# Mutating a nanobody against a DUF1033 family protein

The starting design is a 119-residue nanobody (VHH) that the prediction cannot place reliably on its target, a DUF1033 family protein from *Jeotgalibacillus*. All structures and effects on binding here are computed, from a model's assessment of the interface, rather than measured.

Target sequence: MWRIVQLKSDAEPWWFLDGWESDIVKEWTFETKKDSFTFYKELMEEQLLKYEKVRVKRGTQSAFWNADEFFFCDDCDEDLQVYHGFILFQQQMPFTKNHMTDDEKRFFDSIFTQQKEA

Starting nanobody: QVQLQESGGGLVQAGGSLRLSCAASGFSIKGFLMGWYRQAPGKEREFVAAISRGGRANYADSVKGRFTISRDNAKNTVYLQMNSLKPEDTAVYYCAAIPPGTPGENYYWGQGTQVTVSS

Co-folded model of the target and the binder:
Amino acid sequence: MWRIVQLKSDAEPWWFLDGWESDIVKEWTFETKKDSFTFYKELMEEQLLKYEKVRVKRGTQSAFWNADEFFFCDDCDEDLQVYHGFILFQQQMPFTKNHMTDDEKRFFDSIFTQQKEA
Amino acid sequence: QVQLQESGGGLVQAGGSLRLSCAASGFSIKGFLMGWYRQAPGKEREFVAAISRGGRANYADSVKGRFTISRDNAKNTVYLQMNSLKPEDTAVYYCAAIPPGTPGENYYWGQGTQVTVSS
């Protein structure tokens, strides 16, 4: 079971703050690794067109944001940077570079580098 | 100038408790995700705990249930309550401030405070 989750949060997804699951706004499930990887790539390519800033950790944990997008935090009485986060799961575990073959590392790294030219 | 100063470290017997403090100057912590990291001799610096601006926390598996991070924005201070200490917790503990809207690699770091847990 492969899963991709999308979060909308005041922090990047790799912090896994208590209650982070309540920040999930969308999720996709896949029976195969191949389908999840293809979808993840297409999803990230879409986000790269929408957002001016991106940060990636561990190959697959991505955060996208625009510097002028905030939401008000009632509990802290302050506007907070909105992050659009994405996590790829294998079963219950984040799938990260530590679990990848060299080809898989190249696949995920290529998503976030400069666009390849013919 | 942004500065973070840790305090409250020391020598403690296994099973004991310590409370670390991190006082910030030159900026207000309320706008920052704050964290604690530690580094034992010969090892890489490792994550211990983080607390968001909104007060949500996360912990390394090795400290869950024993350590509690908290923040007091009025005192411009973040804390780490460490209970049920083990010799494996021996390390220099560093406070970190993570600026909003920047890559998570550009942290502001304190000088560190030594924690030594004797068996």

Numbering runs sequentially along each chain and follows no antibody scheme. Every mutation is in one of the nanobody's binding loops, CDR1 to CDR3. Each mutant is made from, and compared with, the incumbent, meaning the best design so far.

## 1. p.Leu33Ala

The predicted effect of p.Leu33Ala, in CDR1, is negative. Alanine removes most of a hydrophobic side chain, but neither version docks reliably, so contacts cannot explain the result. The starting design remains the incumbent.

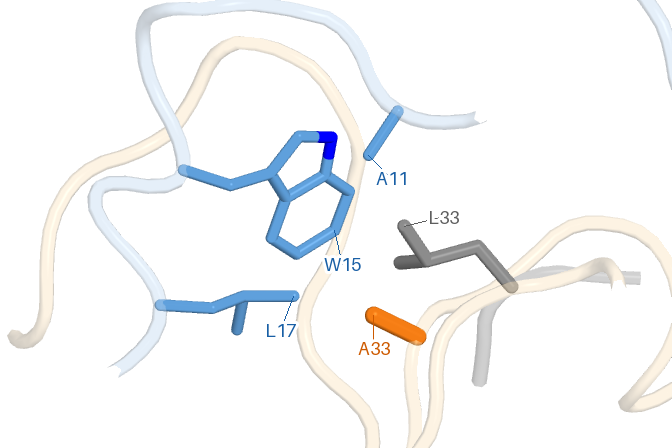
The p.Leu33Ala site, with the old side chain gray, the new one orange, and target residues Ala11, Trp15 and Leu17 blue. Throughout, dashed lines are the polar contacts of just the one model drawn; some don't hold up in repeat predictions, and the text doesn't count them.

## 2. p.Asn58Gly

With p.Asn58Gly in CDR2, the nanobody is predicted to bind far more tightly. It now adopts a definite pose, with Gly58 just brushing the target's loop residues Phe16, Leu17 and Asp18. Glycine has no side chain, so it may relieve crowding or allow a backbone shape that suits this loop. This mutant becomes the incumbent.

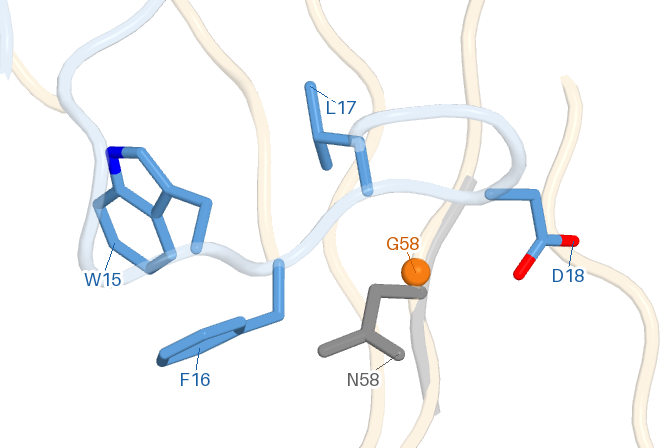
The p.Asn58Gly site beside target residues Trp15, Phe16, Leu17 and Asp18.

## 3. p.Leu33Asp

The mutation p.Leu33Asp is computed to be strongly unfavorable. In the incumbent, Leu33 rests against the target's Trp15; with aspartate, no dependable pose remains. Burying a charge against the indole ring would probably cost hydration without compensation. Leucine stays.

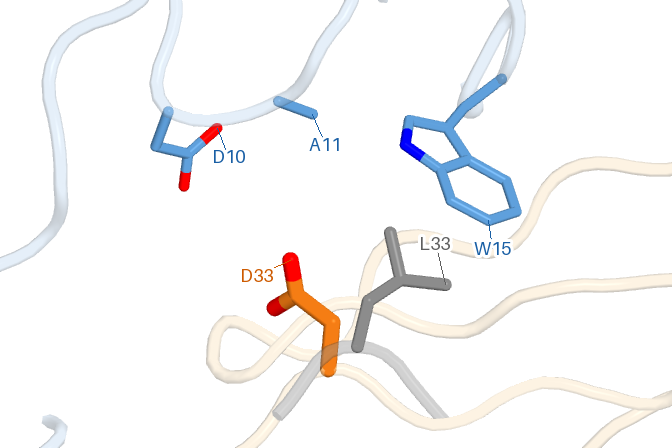
The p.Leu33Asp site with target residues Asp10, Ala11 and Trp15.

## 4. p.Leu33Ile

The p.Leu33Ile mutant comes out behind in the prediction and is dropped. Both isomers lie against the target's Trp15, so the contacts do not distinguish them. Isoleucine branches closer to the backbone and may fit the ring less well.

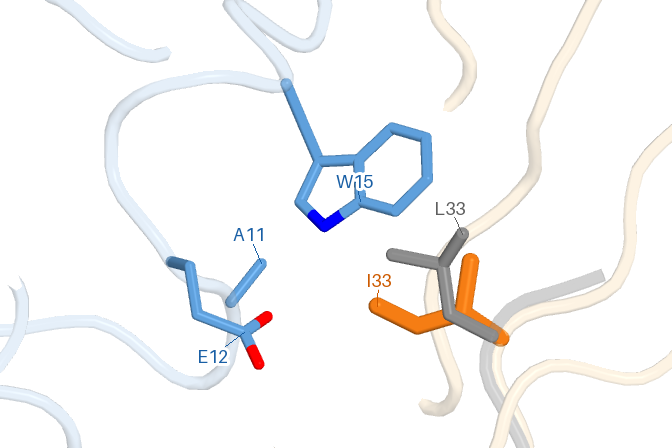
Target residues Ala11, Glu12 and Trp15 around p.Leu33Ile.

## 5. p.Arg56Ser

In CDR2, p.Arg56Ser is predicted to destabilize the complex. Arg56 forms salt bridges with the target's Asp10 and Asp23, hydrogen-bonds to its Ser9 and leans on its Leu17. Serine keeps only the Leu17 contact, presumably because a short, neutral side chain cannot engage this acidic patch. Arginine is retained.

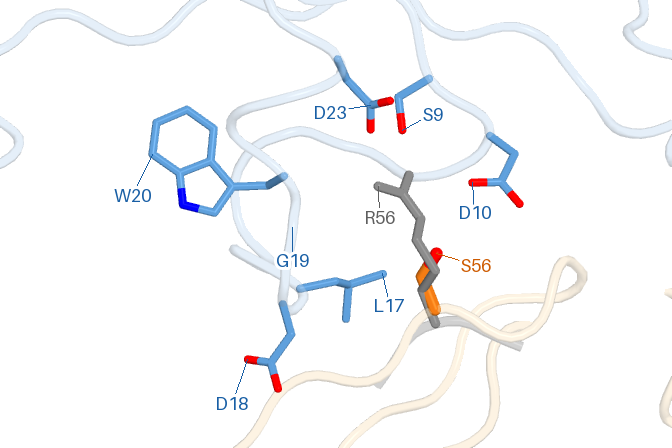
The p.Arg56Ser site with target residues Ser9, Asp10, Leu17 and Asp23.

## 6. p.Pro100Gln

The CDR3 mutation p.Pro100Gln comes out ahead in the prediction. Proline only grazes the target's Glu12 and Tyr83, whereas glutamine hydrogen-bonds to both and sits against Tyr83. Its amide can donate and accept hydrogen bonds, which likely suits these polar partners. Meanwhile, the nanobody's Arg56 trades its bond to target Ser9 for one to the Asp18 backbone. Gln100 joins Gly58 in the incumbent.

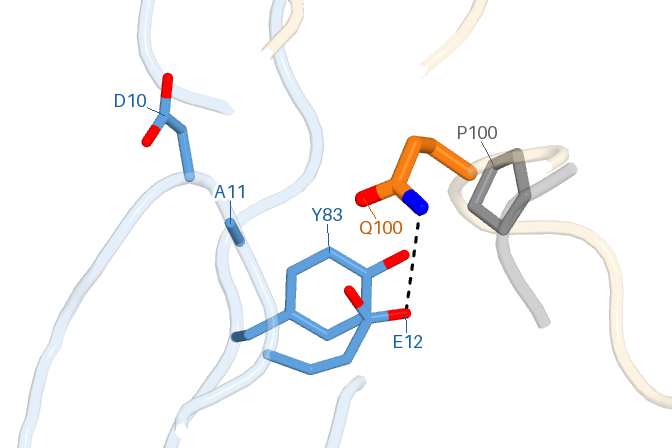
Target residues Asp10, Ala11, Glu12 and Tyr83 around p.Pro100Gln.

## 7. p.Ser52Trp

With p.Ser52Trp in CDR2, the nanobody is predicted to bind far more weakly. Ser52 makes glancing contact with the target's Asp10, Ala11 and Leu17, and the tryptophan mutant cannot be placed reliably. There is probably too little room for so large a ring, and serine stays.

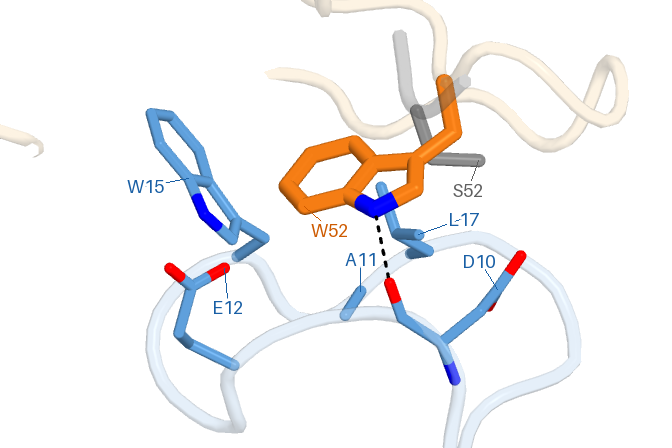
The p.Ser52Trp site among target residues Asp10, Ala11, Trp15 and Leu17.

## 8. p.Gln100Tyr

For p.Gln100Tyr, the predicted effect is strongly negative. Tyrosine lies against the target's strand residues Gln81 and Tyr83 but lacks glutamine's hydrogen bonds to Glu12 and Tyr83. A new bond from the nanobody's Thr102 backbone to target Arg55 apparently fails to compensate. The incumbent stands.

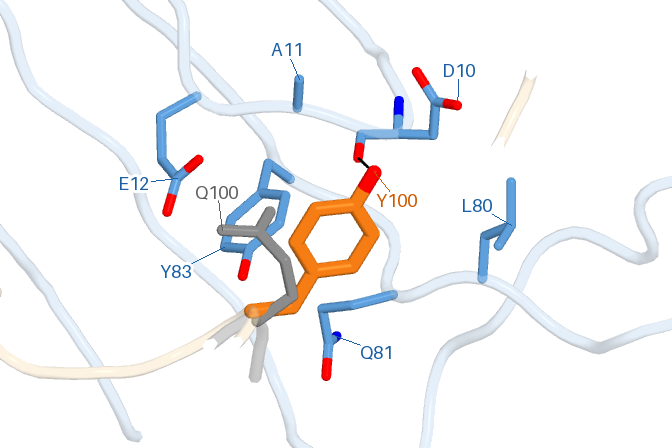
The p.Gln100Tyr site with target residues Glu12, Leu80, Gln81 and Tyr83.

## 9. p.Arg56Ser

Repeated with Gln100 present, p.Arg56Ser falls far behind in the prediction and is discarded. Here Arg56 touches the target's Leu17, hydrogen-bonds to the backbone of Asp18 and Gly19, and pairs with Asp23. With serine, the pose becomes uncertain. The penalty is larger than before, suggesting that a mutation's cost depends on the surrounding design.

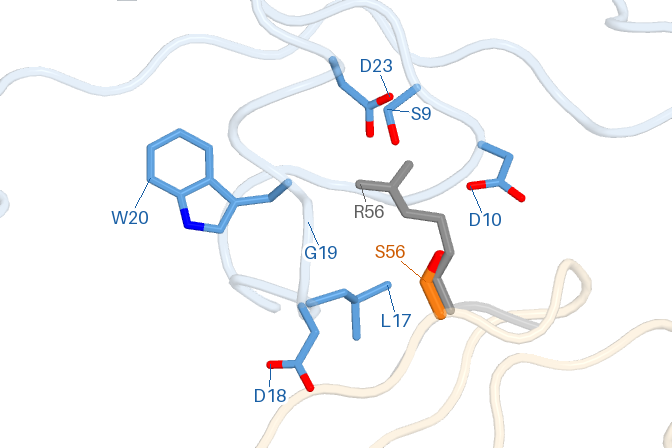
Target residues Leu17, Asp18, Gly19 and Asp23 around p.Arg56Ser.

## 10. p.Gln100Phe

The mutation p.Gln100Phe is computed to be unfavorable. Like tyrosine, phenylalanine exchanges hydrogen bonds to target Glu12 and Tyr83 for packing against Gln81 and Tyr83. The nanobody's Gly101 also loses its backbone bond to Tyr83, and Arg56 switches from target Asp18 back to Ser9. Both aromatic mutants suggest that packing cannot replace glutamine's polar contacts, so Gln100 stays.

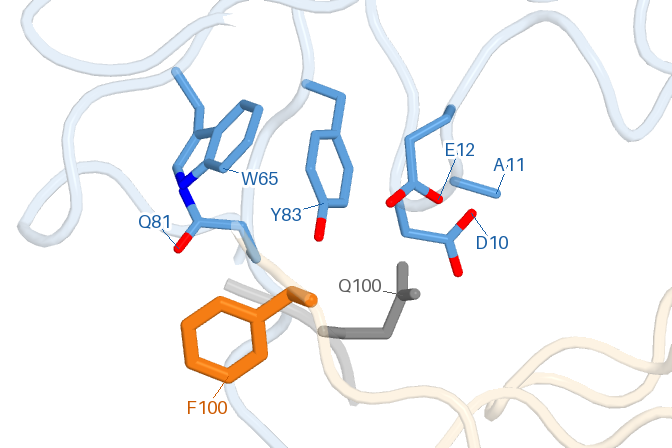
The p.Gln100Phe site beside target residues Glu12, Trp65, Gln81 and Tyr83.

## 11. p.Glu105Asp

In CDR3, p.Glu105Asp comes out about level in the prediction. Glu105 only skims the target's Arg55, while the shorter aspartate forms salt bridges with Arg55 and Lys57. These contacts do not explain the tie, although exposed salt bridges often gain little over contact with water. The incumbent keeps glutamate.

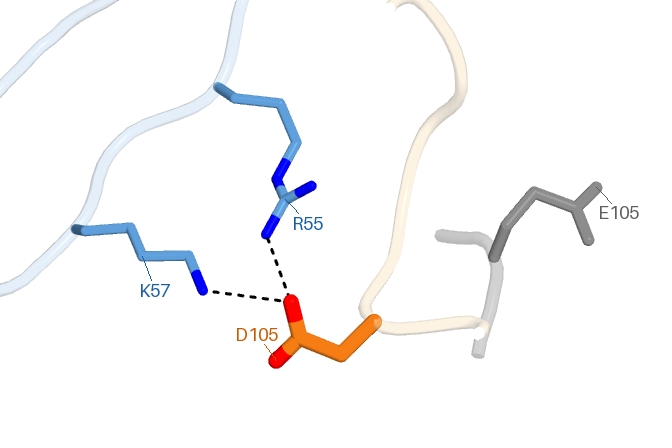
The p.Glu105Asp site with target residues Arg55 and Lys57, the old binder overlaid on the new pose.

## 12. p.Arg56Tyr

The mutation p.Arg56Tyr is predicted to destabilize the complex greatly and is not kept. No reliable pose emerges. Tyrosine is large but neutral, so it probably cannot replace arginine's salt bridge to target Asp23 or its bonds to the nearby loop backbone.

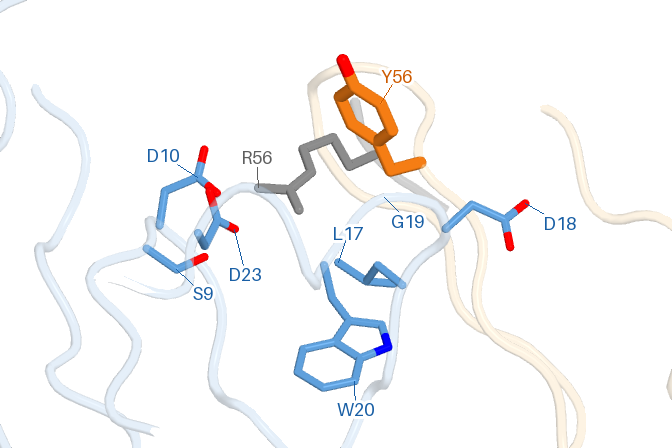
The p.Arg56Tyr site among target residues Leu17, Asp18, Gly19 and Asp23.

## 13. p.Ala50Gly

The CDR2 mutant p.Ala50Gly is predicted to bind much more weakly. Alanine's methyl group nestles against the target's Trp15; glycine loses that contact and merely brushes Leu17. A packing gap or a looser backbone could account for the cost. Alanine remains.

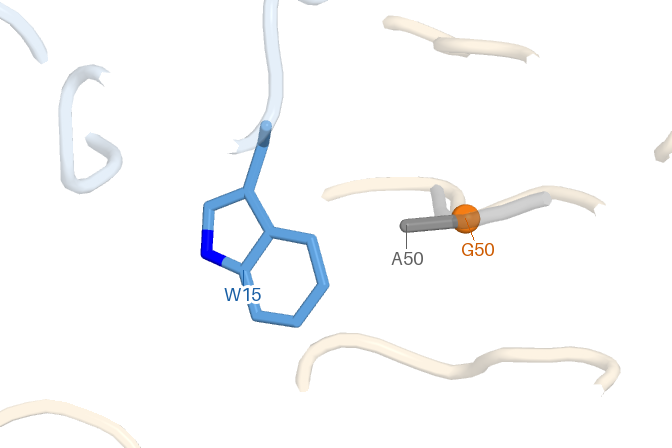
The p.Ala50Gly site next to target residue Trp15.

## 14. p.Arg56Asn

The predicted effect of p.Arg56Asn is strongly negative, leaving the incumbent in place. Where arginine engages the target's Leu17, Asp18, Gly19 and Asp23, asparagine gives no settled pose. An amide can hydrogen-bond, but this site seems to require more reach and a positive charge.

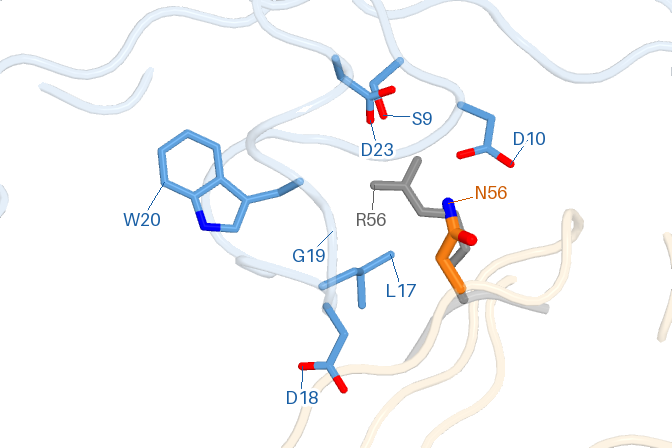
Target residues Leu17, Asp18, Gly19 and Asp23 around p.Arg56Asn.

## 15. p.Leu33Ile

Made again with Gln100 present, p.Leu33Ile comes out behind in the prediction. Either side chain still meets the target's Trp15. The repeated result suggests that shape matters here as well as hydrophobicity, and leucine is kept.

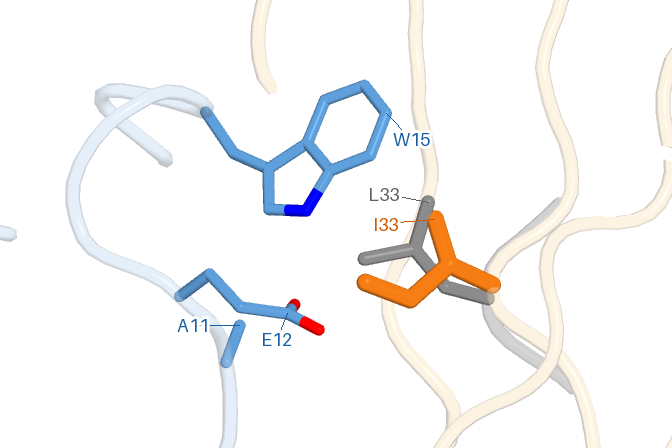
The p.Leu33Ile site with target residues Ala11, Glu12 and Trp15.

## 16. p.Arg56Thr

The mutation p.Arg56Thr is computed to be highly unfavorable. Threonine preserves contact with the target's Leu17 but loses the Asp23 salt bridge and the bonds to the backbone of Asp18 and Gly19. Packing alone appears insufficient, and arginine stays.

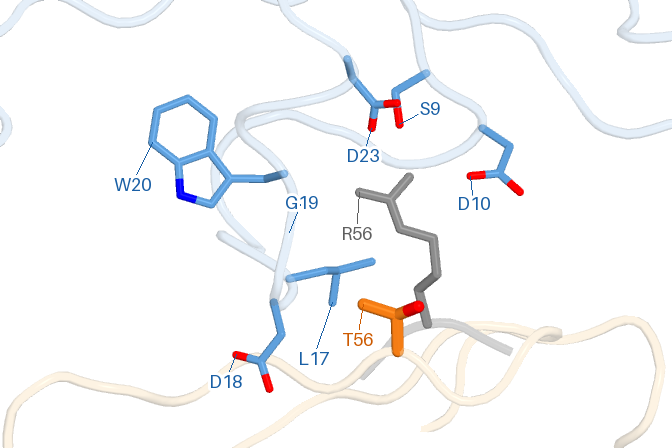
The p.Arg56Thr site beside target residues Leu17, Asp18, Gly19 and Asp23.

## 17. p.Ser52Lys

The p.Ser52Lys mutant lands far behind in the prediction and is set aside. Serine's light contacts with target Asp10, Ala11 and Leu17 give way to an uncertain pose. Although lysine could in principle pair with Asp10, its result and tryptophan's both point to limited space.

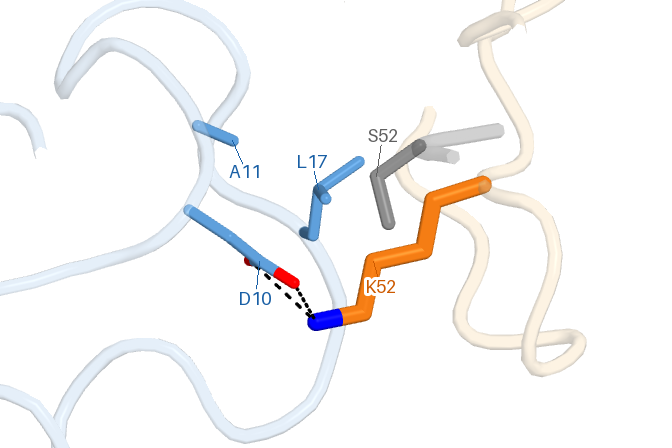
Target residues Asp10, Ala11 and Leu17 around p.Ser52Lys.

## 18. p.Arg53Ile

In CDR2, p.Arg53Ile is predicted to stabilize the complex greatly. Arg53 forms a salt bridge with the target's Glu78, bonds to the Asp79 backbone and rests on Leu80. Isoleucine simply sits against Glu78 and Leu80.

Elsewhere, the nanobody's Gln100 gains hydrogen bonds to the backbone of target Asp79 and Gln81, and Arg56 exchanges its Asp18 backbone bond for one to Ser9. A compact hydrophobic side chain may let the nanobody settle better against this strand, outweighing the lost salt bridge. The mutation is carried forward.

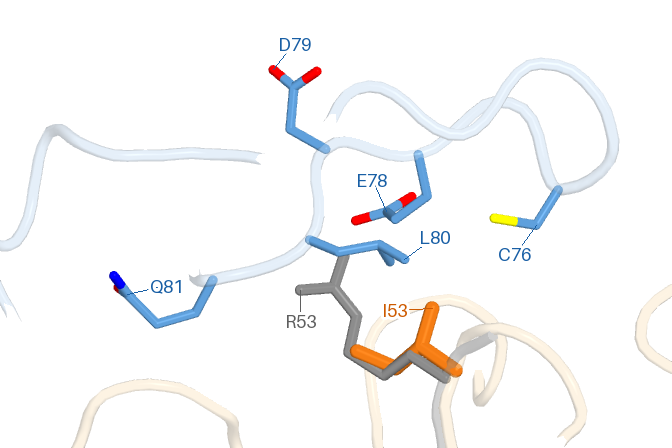
The p.Arg53Ile site with target residues Glu78, Asp79, Leu80 and Gln81.

## The resulting design

The best design overall combines p.Arg53Ile, p.Asn58Gly and p.Pro100Gln. It is predicted to bind far more tightly than the start, and its interface is modelled with confidence.

Final nanobody: QVQLQESGGGLVQAGGSLRLSCAASGFSIKGFLMGWYRQAPGKEREFVAAISIGGRAGYADSVKGRFTISRDNAKNTVYLQMNSLKPEDTAVYYCAAIPQGTPGENYYWGQGTQVTVSS

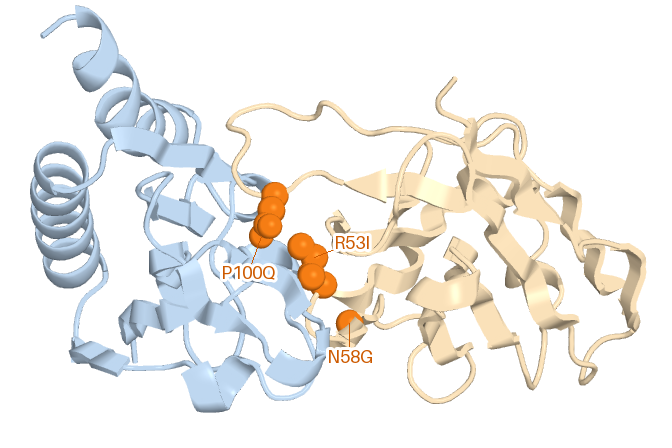
The whole final complex, with the target pale blue, the nanobody pale orange and the side chains that differ from the start as orange spheres.

## What this target wants from a binder

The predictions favor a hydrophobic cradle for the target's Trp15, built from the nanobody's Leu33, Ala50, Ile98 and framework residue Phe47. Leucine is preferred to alanine, aspartate or isoleucine at 33, and alanine to glycine at 50. Positions 47 and 98 are untested.

For the target's acidic patch at Asp10 and Asp23, they favor the long, positive arginine at binder position 56. Nearby, small residues do best: serine at 52 and glycine at 58. The nanobody's Ala57 adds a backbone-to-backbone hydrogen bond with target Asp18.

Along the target's strand residues from Glu78 to Tyr83, the predictions favor hydrophobic isoleucine at 53 and hydrogen-bonding glutamine at 100. The nanobody's Lys30 pairs with Glu78, and its Gly101 backbone bonds to target Trp65 and Tyr83. The target's Arg55 bonds to the Gly104 backbone and, with Lys57, pairs with binder Glu105, where aspartate does about as well in the one comparison made.

The changes to avoid, by these predictions, are bulk at 52, aromatic rings at 100, neutral replacements for Arg56, and trimming or charging the side chains that meet the target's Trp15.